Substitutions in a nanobody directed at an immunity protein 63 domain

The site on the immunity protein 63 domain-containing protein of Gimesia panareensis poses a mixed chemical problem. Its strands, loops and adjoining helix place aromatic side chains among charged and polar ones, so a binder must cover nonpolar surface while compensating the polar groups it takes out of water. The binder here is a nanobody, numbered sequentially along its chain. All structures and binding outcomes are computer predictions, judged by a model's score for the interface, and none is measured.

Target sequence: MKNNFMNNVLLDQLVTKHRCLVEKFGFDLEVKKWFPYFGGSVCLKYRSDSLSVLITKGQDGIGYDVGNGDSAKEYWYSIDILWNYLQGNEEYKKMKPNHEFDFITEQIEWLGEVFSSANQAETEARLHELELSRSRMLFG

Starting nanobody: EVQLVESGGGLVQAGGSLRLSCVASGITGELKMMAWYRQPPGNERDWVATILASVTVYADSVKGRFTVSRDNAKNTLYLQMNSLEPEDTATYYCWDYSRRIWGQGTLVTVSS

Backbone model:
């Protein structure tokens, strides 16, 4: 009972904080989910024609991931990978924007373009190359 | 079909470090919602840490000493364990929340 009350408050706060996705950018909020482990965590999934945005609130902050609009296959890219892609980096550099949600909203037209059906396959190939480069840097 | 395989366990002296791995085979998606649990000898399975998309969450007993990370390119979840204590002795399991499967475990023994 106490956990359900706290999780409803956390869900409402998280939805309110990110309401521009629906109100300004036309996303549909598809998933509001609570995860029942230490401290409670909440997850929101938003979807548009070409994009999905996953927002996760845990004990240490809010995380952001971006995926394509195809619900048949779920794969999420972290903001550092997308930042590297926007910068044109061939090799992963450990860098990201200061405010990850601002990056998403400021680049939302670019994200929609690169994840469009015409570009998605090339985009994901490039993002996976960056993930492989990150793997070499961070994990050997 | 889908299996989780933990590795990297072993015997280590107190104060030492180990890195555990959990490799997913037969995967048709990414490892976005995963956890580490541990079962000390003669005790129940205890939660250690969770990675939930881009955030990580830790039990108080390991916070600051243990780090969870994920290598998406290799479908691998890591647990870096530093400043190990005899109380960290346990069989460590990974858990895939989306598929609701456990790995078979890897034993960590911390000697004084």
């Amino acid at each position: 009972m106490k956990n359900n009350f706290m999780n409803n408050v956390l869900l409402d706060q998280l939805v309110t904080k990110h309401r521009c996705l629906v109100e300004k950018f036309g996303f549909d909020l598809e998933v509001k989910k609570w995860f029942p482990y230490f401290g409670g965590s909440v997850c929101l999934k938003y979807r548009s024609d070409s994009l999905s945005v996953l927002i996760t609130k845990g004990q240490d902050g809010i995380g952001y991931d971006v995926g394509n609009g195809d619900s048949a296959k779920e794969y999420w890219y972290s903001i550092d990978i997308l930042w590297n892609y926007l910068q044109g980096n061939e090799e992963y550099k450990k860098m990201k924007p200061n405010h990850e949600f601002d990056f998403i909203t400021e680049q939302i037209e670019w994200l929609g373009e690169v994840f469009s059906s015409a570009n998605q396959a090339e985009t994901e190939a490039r993002l996976h190359e960056l993930e492989l480069s990150r793997s070499r840097m961070l994990f050997g | 079909e889908v299996q989780l395989v933990e590795s990297g366990g072993g015997l280590v002296q107190a104060g030492g470090s180990l890195r555990l791995s959990c490799v997913a085979s037969g995967i048709t998606g990414e490892l976005k919602m995963m956890a580490w649990y541990r079962q000390p000898p003669g005790n129940e399975r205890d939660w250690v840490a969770t990675i939930l998309a881009s955030v990580t969450v830790y039990a108080d007993s390991v916070k600051g000493r243990f780090t969870v990370s994920r290598d998406n390119a290799k479908n691998t979840l890591y647990l870096q364990m530093n400043s190990l204590e005899p109380e960290d002795t346990a069989t460590y399991y990974c858990w895939d929340y989306s598929r609701r499967i456990w790995g078979q475990g890897t034993l960590v023994t911390v000697s004084s």

The starting design, which serves as the first lead, lays CDR2 across the target's strands, with CDR1 alongside and framework residues against the helix. The first variant, Leu52Gln, replaces a CDR2 leucine that rests on target Phe35 and Thr56. The modelled interface deteriorates sharply, and the nanobody can no longer be placed reliably. A polar amide is probably a poor substitute for hydrocarbon on this patch.

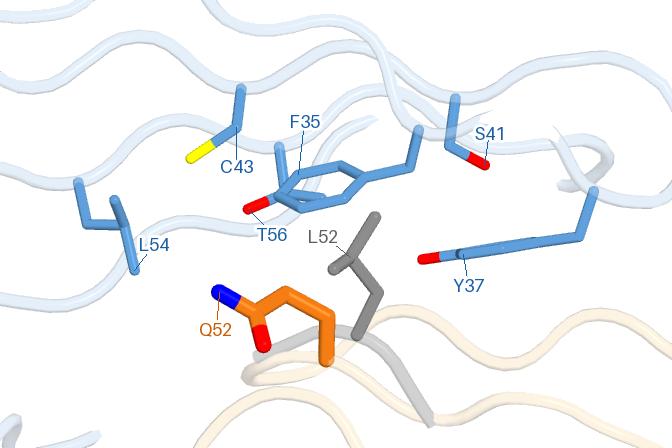
Leu52Gln laid onto the earlier pose near target Phe35 and Thr56, with the old side chain gray, the new one orange and target residues blue. Only one of the repeated predictions is pictured each time, with dashes for its possible hydrogen bonds; some don't hold up in repeat predictions, and the text doesn't count them.

Glu30Ser shortens a CDR1 residue lying against target Tyr75. Predicted affinity increases, and this variant becomes the current lead. Serine keeps that contact and hydrogen bonds to the backbone of target Glu74, while binder Lys32 and Asn72 gain contacts with target Trp76 and Glu131, respectively. A small neutral hydroxyl plausibly approaches this loop more easily than a carboxylate, which the target's glutamate may repel.

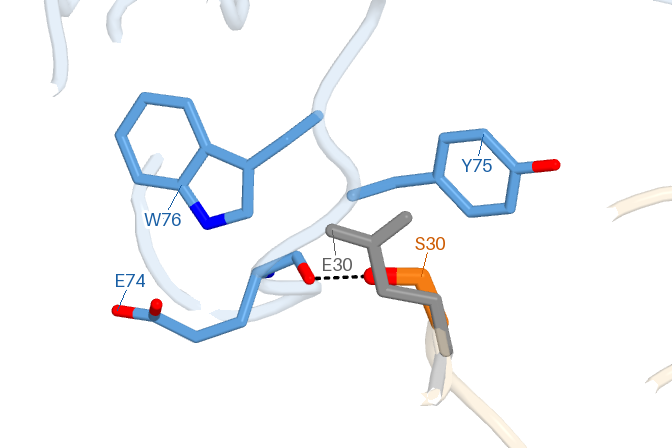
Glu30Ser beside target Glu74, Tyr75 and Trp76.

Ser54Arg/Tyr97Ile alters a CDR2 serine that touches target Gly63 and hydrogen bonds to Asp65, along with a CDR3 tyrosine that has no stable partner. The pair is inferior by the score. Arg54 lies against target Asp65 and forms a salt bridge with Asp80, and Ile97 grazes target Phe35, but binder Ser30 loses its loop contacts. The salt bridge may not repay the lost hydrogen bonds, although the two substitutions cannot be judged separately.

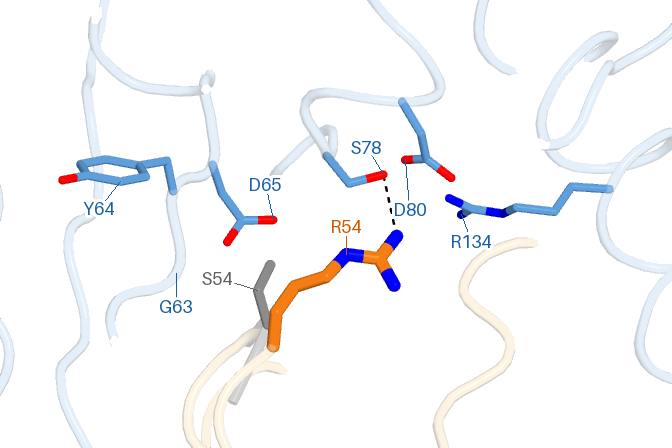
Ser54Arg with target Gly63, Asp65 and Asp80.

Tyr97Asp changes only the unengaged CDR3 tyrosine. Predicted affinity is essentially unchanged, so the current lead stays. Aspartate finds no lasting partner either, suggesting that the position is peripheral.

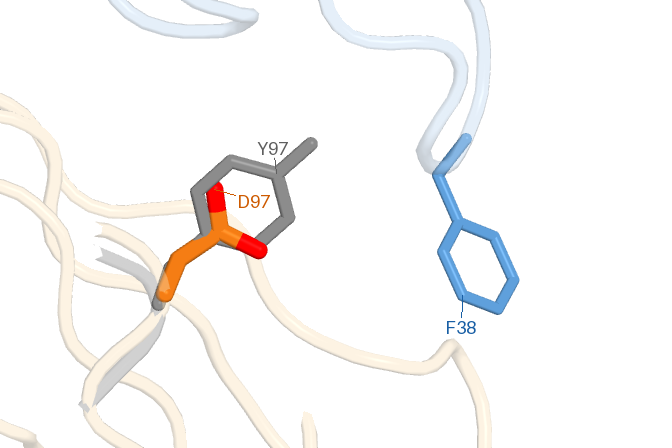
Tyr97Asp near target Phe38.

In CDR2, Ala53Glu enlarges a residue in light contact with target Leu54, Thr56 and Asp65. Predicted affinity decreases steeply, and no dependable binding mode emerges. Glutamate is probably too large for this space and would bring negative charge close to the target's aspartate.

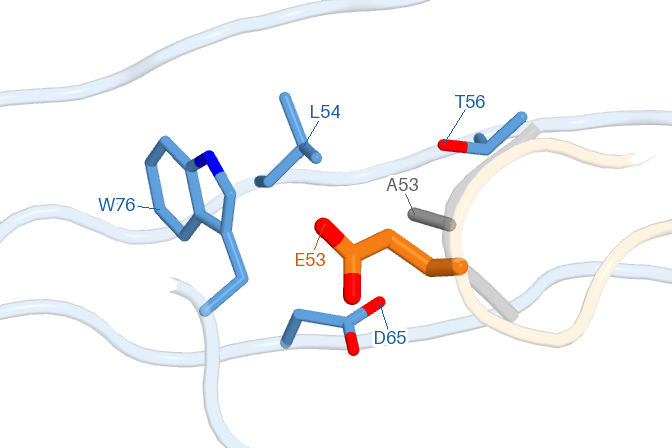
Ala53Glu laid onto the earlier pose among target Leu54, Thr56, Asp65 and Trp76.

Gly29Phe/Leu52Ile replaces a CDR1 glycine that skims target Lys73 and Tyr75, and the CDR2 leucine, now seated on target Phe38 and Thr56. This variant is far inferior by the score and has no trustworthy pose. Either the added ring or branching closer to the backbone could disturb the fit.

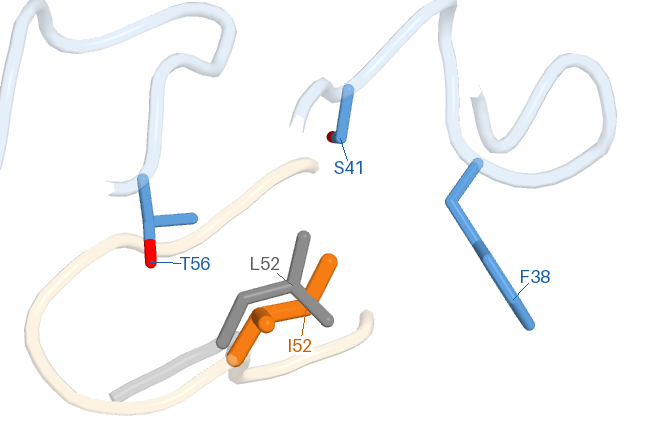
Leu52Ile with target Phe38, Ser41 and Thr56.

Ser54Lys exchanges the serine at target Gly63 and Asp65 for a long cationic side chain. The modelled interface deteriorates severely, leaving the nanobody's placement uncertain. Opposite charge alone appears insufficient beside this aspartate, perhaps because only a short side chain fits.

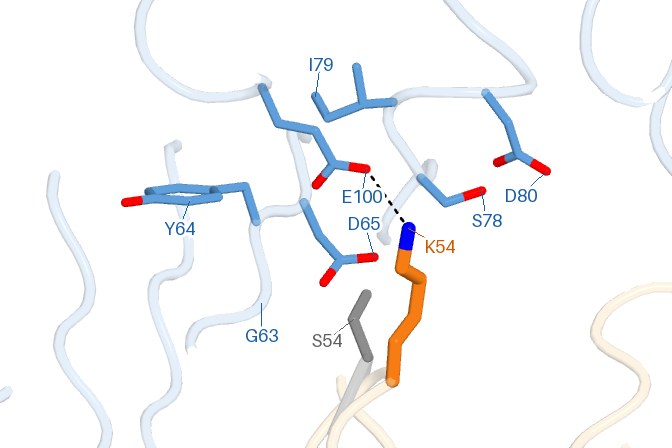
Ser54Lys near target Gly63, Asp65 and Asp80.

Met33Gln/Thr50Ile changes a CDR1 methionine that contacts target Phe35 and a CDR2 threonine that contacts target Phe38. Predicted affinity decreases greatly, and the complex is not reliably defined. Glutamine may be too polar for the first ring, or isoleucine too bulky beside the second, but neither effect is isolated.

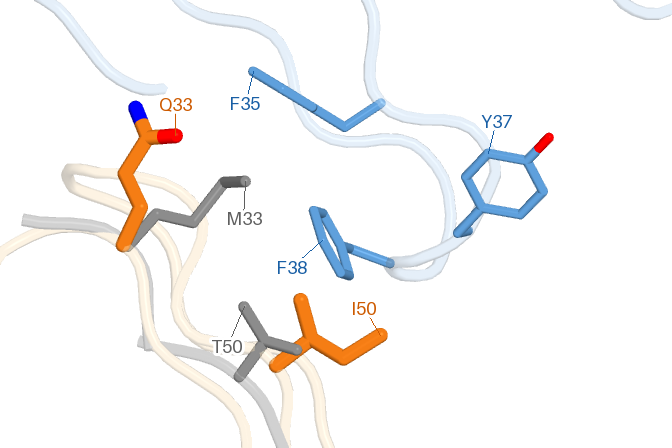
Met33Gln/Thr50Ile laid onto the earlier pose beside target Phe35, Tyr37 and Phe38.

Ser54Asn puts a neutral amide in place of the hydroxyl bonded to target Asp65. By the score, it is inferior to the current lead. Asparagine only brushes target Tyr64 and Asp65, and binder Asp71 and Asn72 lose contacts with the helix. Together with the arginine and lysine variants, this suggests that serine's size and hydrogen-bond geometry both matter.

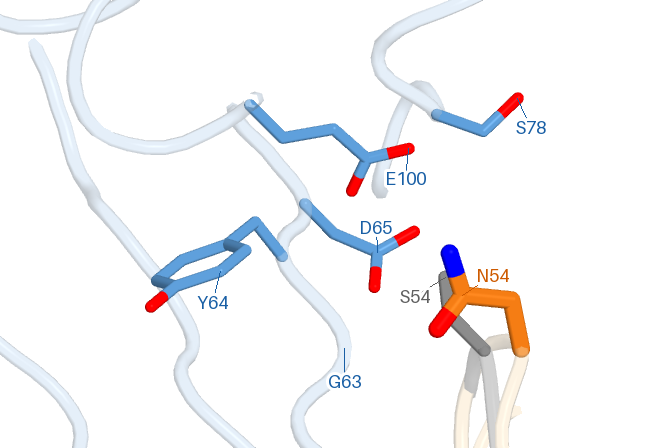
Ser54Asn with target Gly63, Tyr64 and Asp65.

Tyr97Arg brings positive charge to the CDR3 position that lacks a steady contact. The modelled interface deteriorates. Arginine does reach target Phe38 and nothing is seen to be lost, so the contacts do not explain the result.

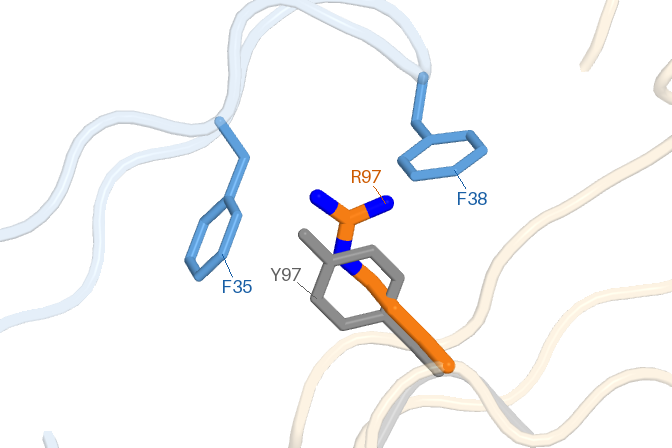
Tyr97Arg near target Phe35 and Phe38.

Lys32Trp/Thr56Lys replaces a CDR1 lysine that forms a salt bridge with target Glu74 and leans on Trp76, plus a CDR2 threonine just touching target Gln59. Predicted affinity increases greatly, and both substitutions enter the current lead. Trp32 covers target Cys43, Leu54 and Trp76 and hydrogen bonds to Glu74, whereas Lys56 merely grazes target Asp60. Binder Asn72 also adds contacts with target Tyr75, Trp76 and Glu131. The indole's combination of a broad nonpolar face and a hydrogen-bond donor seems suited to this patch, though the gain belongs to the pair.

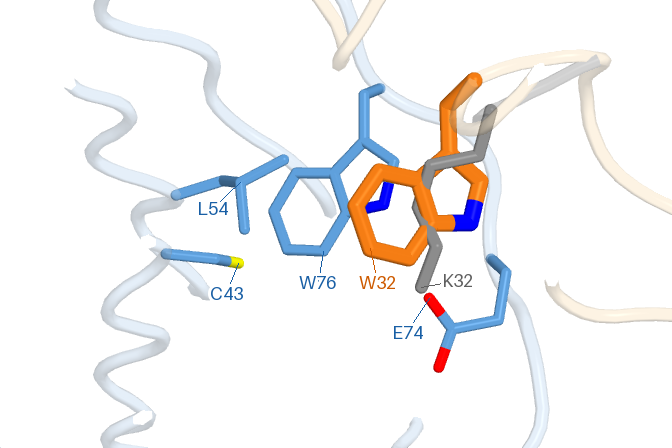
Lys32Trp among target Cys43, Leu54, Glu74 and Trp76.

Val55Ile adds one carbon to a CDR2 side chain resting on target Thr56. The variant is comparable by the score and is not retained. Isoleucine keeps that contact, while binder Val57 and Tyr58 disengage from target Gln59. The extra bulk apparently brings no net benefit.

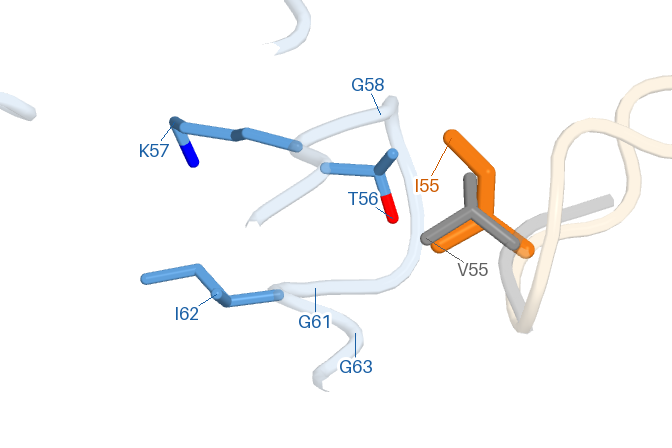
Val55Ile with target Thr56, Lys57 and Ile62.

Ser30Glu/Ala53Ser restores glutamate where serine bonds to the backbone of target Glu74 and Trp76, and adds a hydroxyl to the alanine bordering target Leu54 and Asp65. Predicted affinity decreases. Ser53 gains a hydrogen bond to target Asp65, but binder Ser54 loses its backbone bond to that residue. Glu30 scarcely reaches the loop, and binder Trp32 loses its contact with target Leu54 and its bond to Glu74. The result agrees with the earlier preference for Ser30, although Ser53 may contribute.

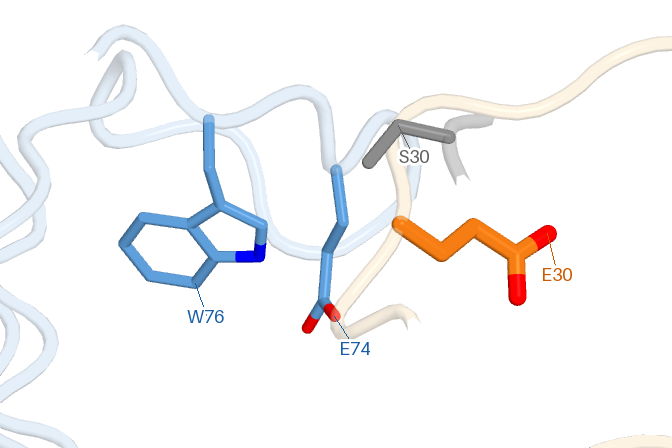
Ser30Glu near target Glu74 and Trp76, with the old binder laid onto the new pose.

Lys56Arg conserves the charge of a residue in marginal contact with target Asp60. The modelled interface holds about level, and lysine stays. Arginine has no persistent partner, consistent with an edge position, and new contacts elsewhere with target Tyr37 and Phe38 bring no evident advantage.

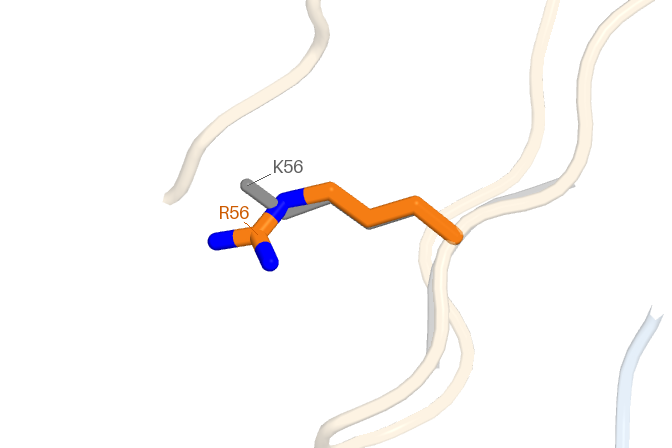
Lys56Arg, with no target residue close enough to be drawn.

Trp32Tyr places a smaller aromatic where the indole meets target Cys43, Leu54, Glu74 and Trp76. Predicted affinity remains about the same, and the current lead keeps tryptophan. Tyrosine gives up target Cys43, and contacts elsewhere with target Gln59 and Phe35 lapse, but it still covers Leu54 and Trp76 and bonds to Glu74. Either ring seems adequate, perhaps because both carry a donor.

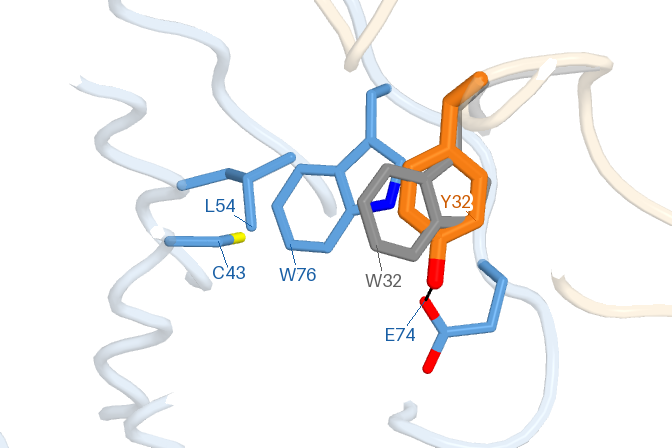
Trp32Tyr with target Cys43, Leu54, Glu74 and Trp76.

Ala53Gly removes the methyl group that lightly touches target Leu54 and Asp65. The modelled interface improves, and the substitution is kept. Glycine itself makes little contact, but the backbone of binder Leu52 now hydrogen bonds to target Thr56. Binder Val55 and Trp32 reach target Lys57 and Lys45, respectively, while binder Tyr58 loses its bond to target Gln59. Less bulk or greater backbone freedom probably lets CDR2 settle against the strands, consistent with the poorer variants carrying glutamate or serine here.

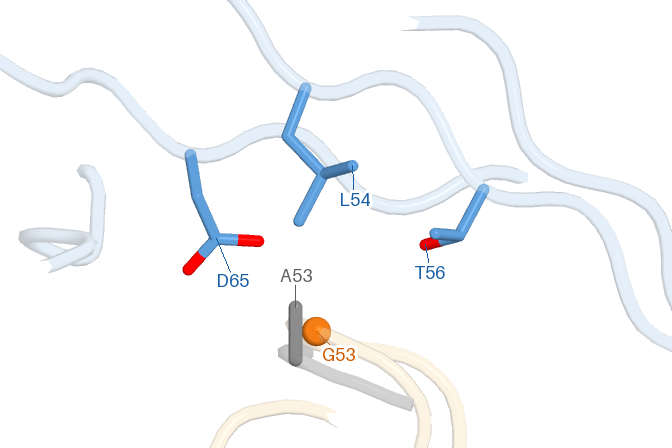
Ala53Gly beside target Leu54, Thr56 and Asp65.

The best design overall is Glu30Ser/Lys32Trp/Ala53Gly/Thr56Lys, which is far superior to the start by the score and has a confidently predicted interface.

Final nanobody: EVQLVESGGGLVQAGGSLRLSCVASGITGSLWMMAWYRQPPGNERDWVATILGSVKVYADSVKGRFTVSRDNAKNTLYLQMNSLEPEDTATYYCWDYSRRIWGQGTLVTVSS

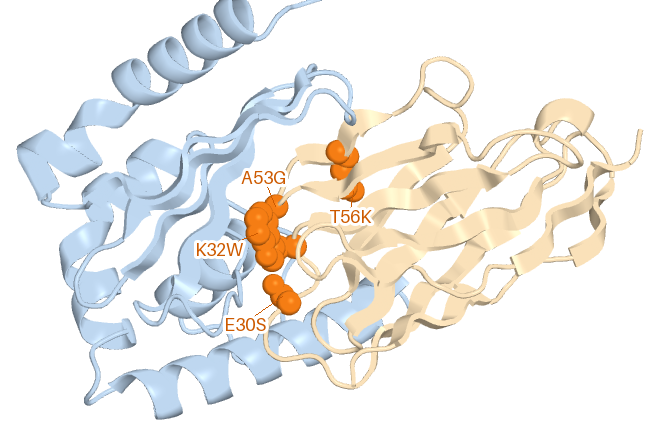
The final complex, with the target pale blue, the binder pale orange and side chains that differ from the start as orange spheres.

Against this target, the predictions favor small residues at points of close approach and larger ones over nonpolar patches. On the binder, this means serine at 30 for the target's loop backbone, glycine at 53, and serine at 54 for target Asp65. Position 32 accommodates an aromatic hydrogen-bond donor, either tryptophan or tyrosine. Binder Met33, Trp47, Thr50 and Leu52 cover target Phe35 and Phe38, while framework Ser69, Asp71, Asn72, Ala73 and Tyr78, none of them varied, meet the helix. Binder positions 55 and 56 tolerate conservative changes. The predictions disfavor glutamate at 30 or 53, glutamine at 52, arginine at 97, and longer side chains at 54, even when their charge complements the target's.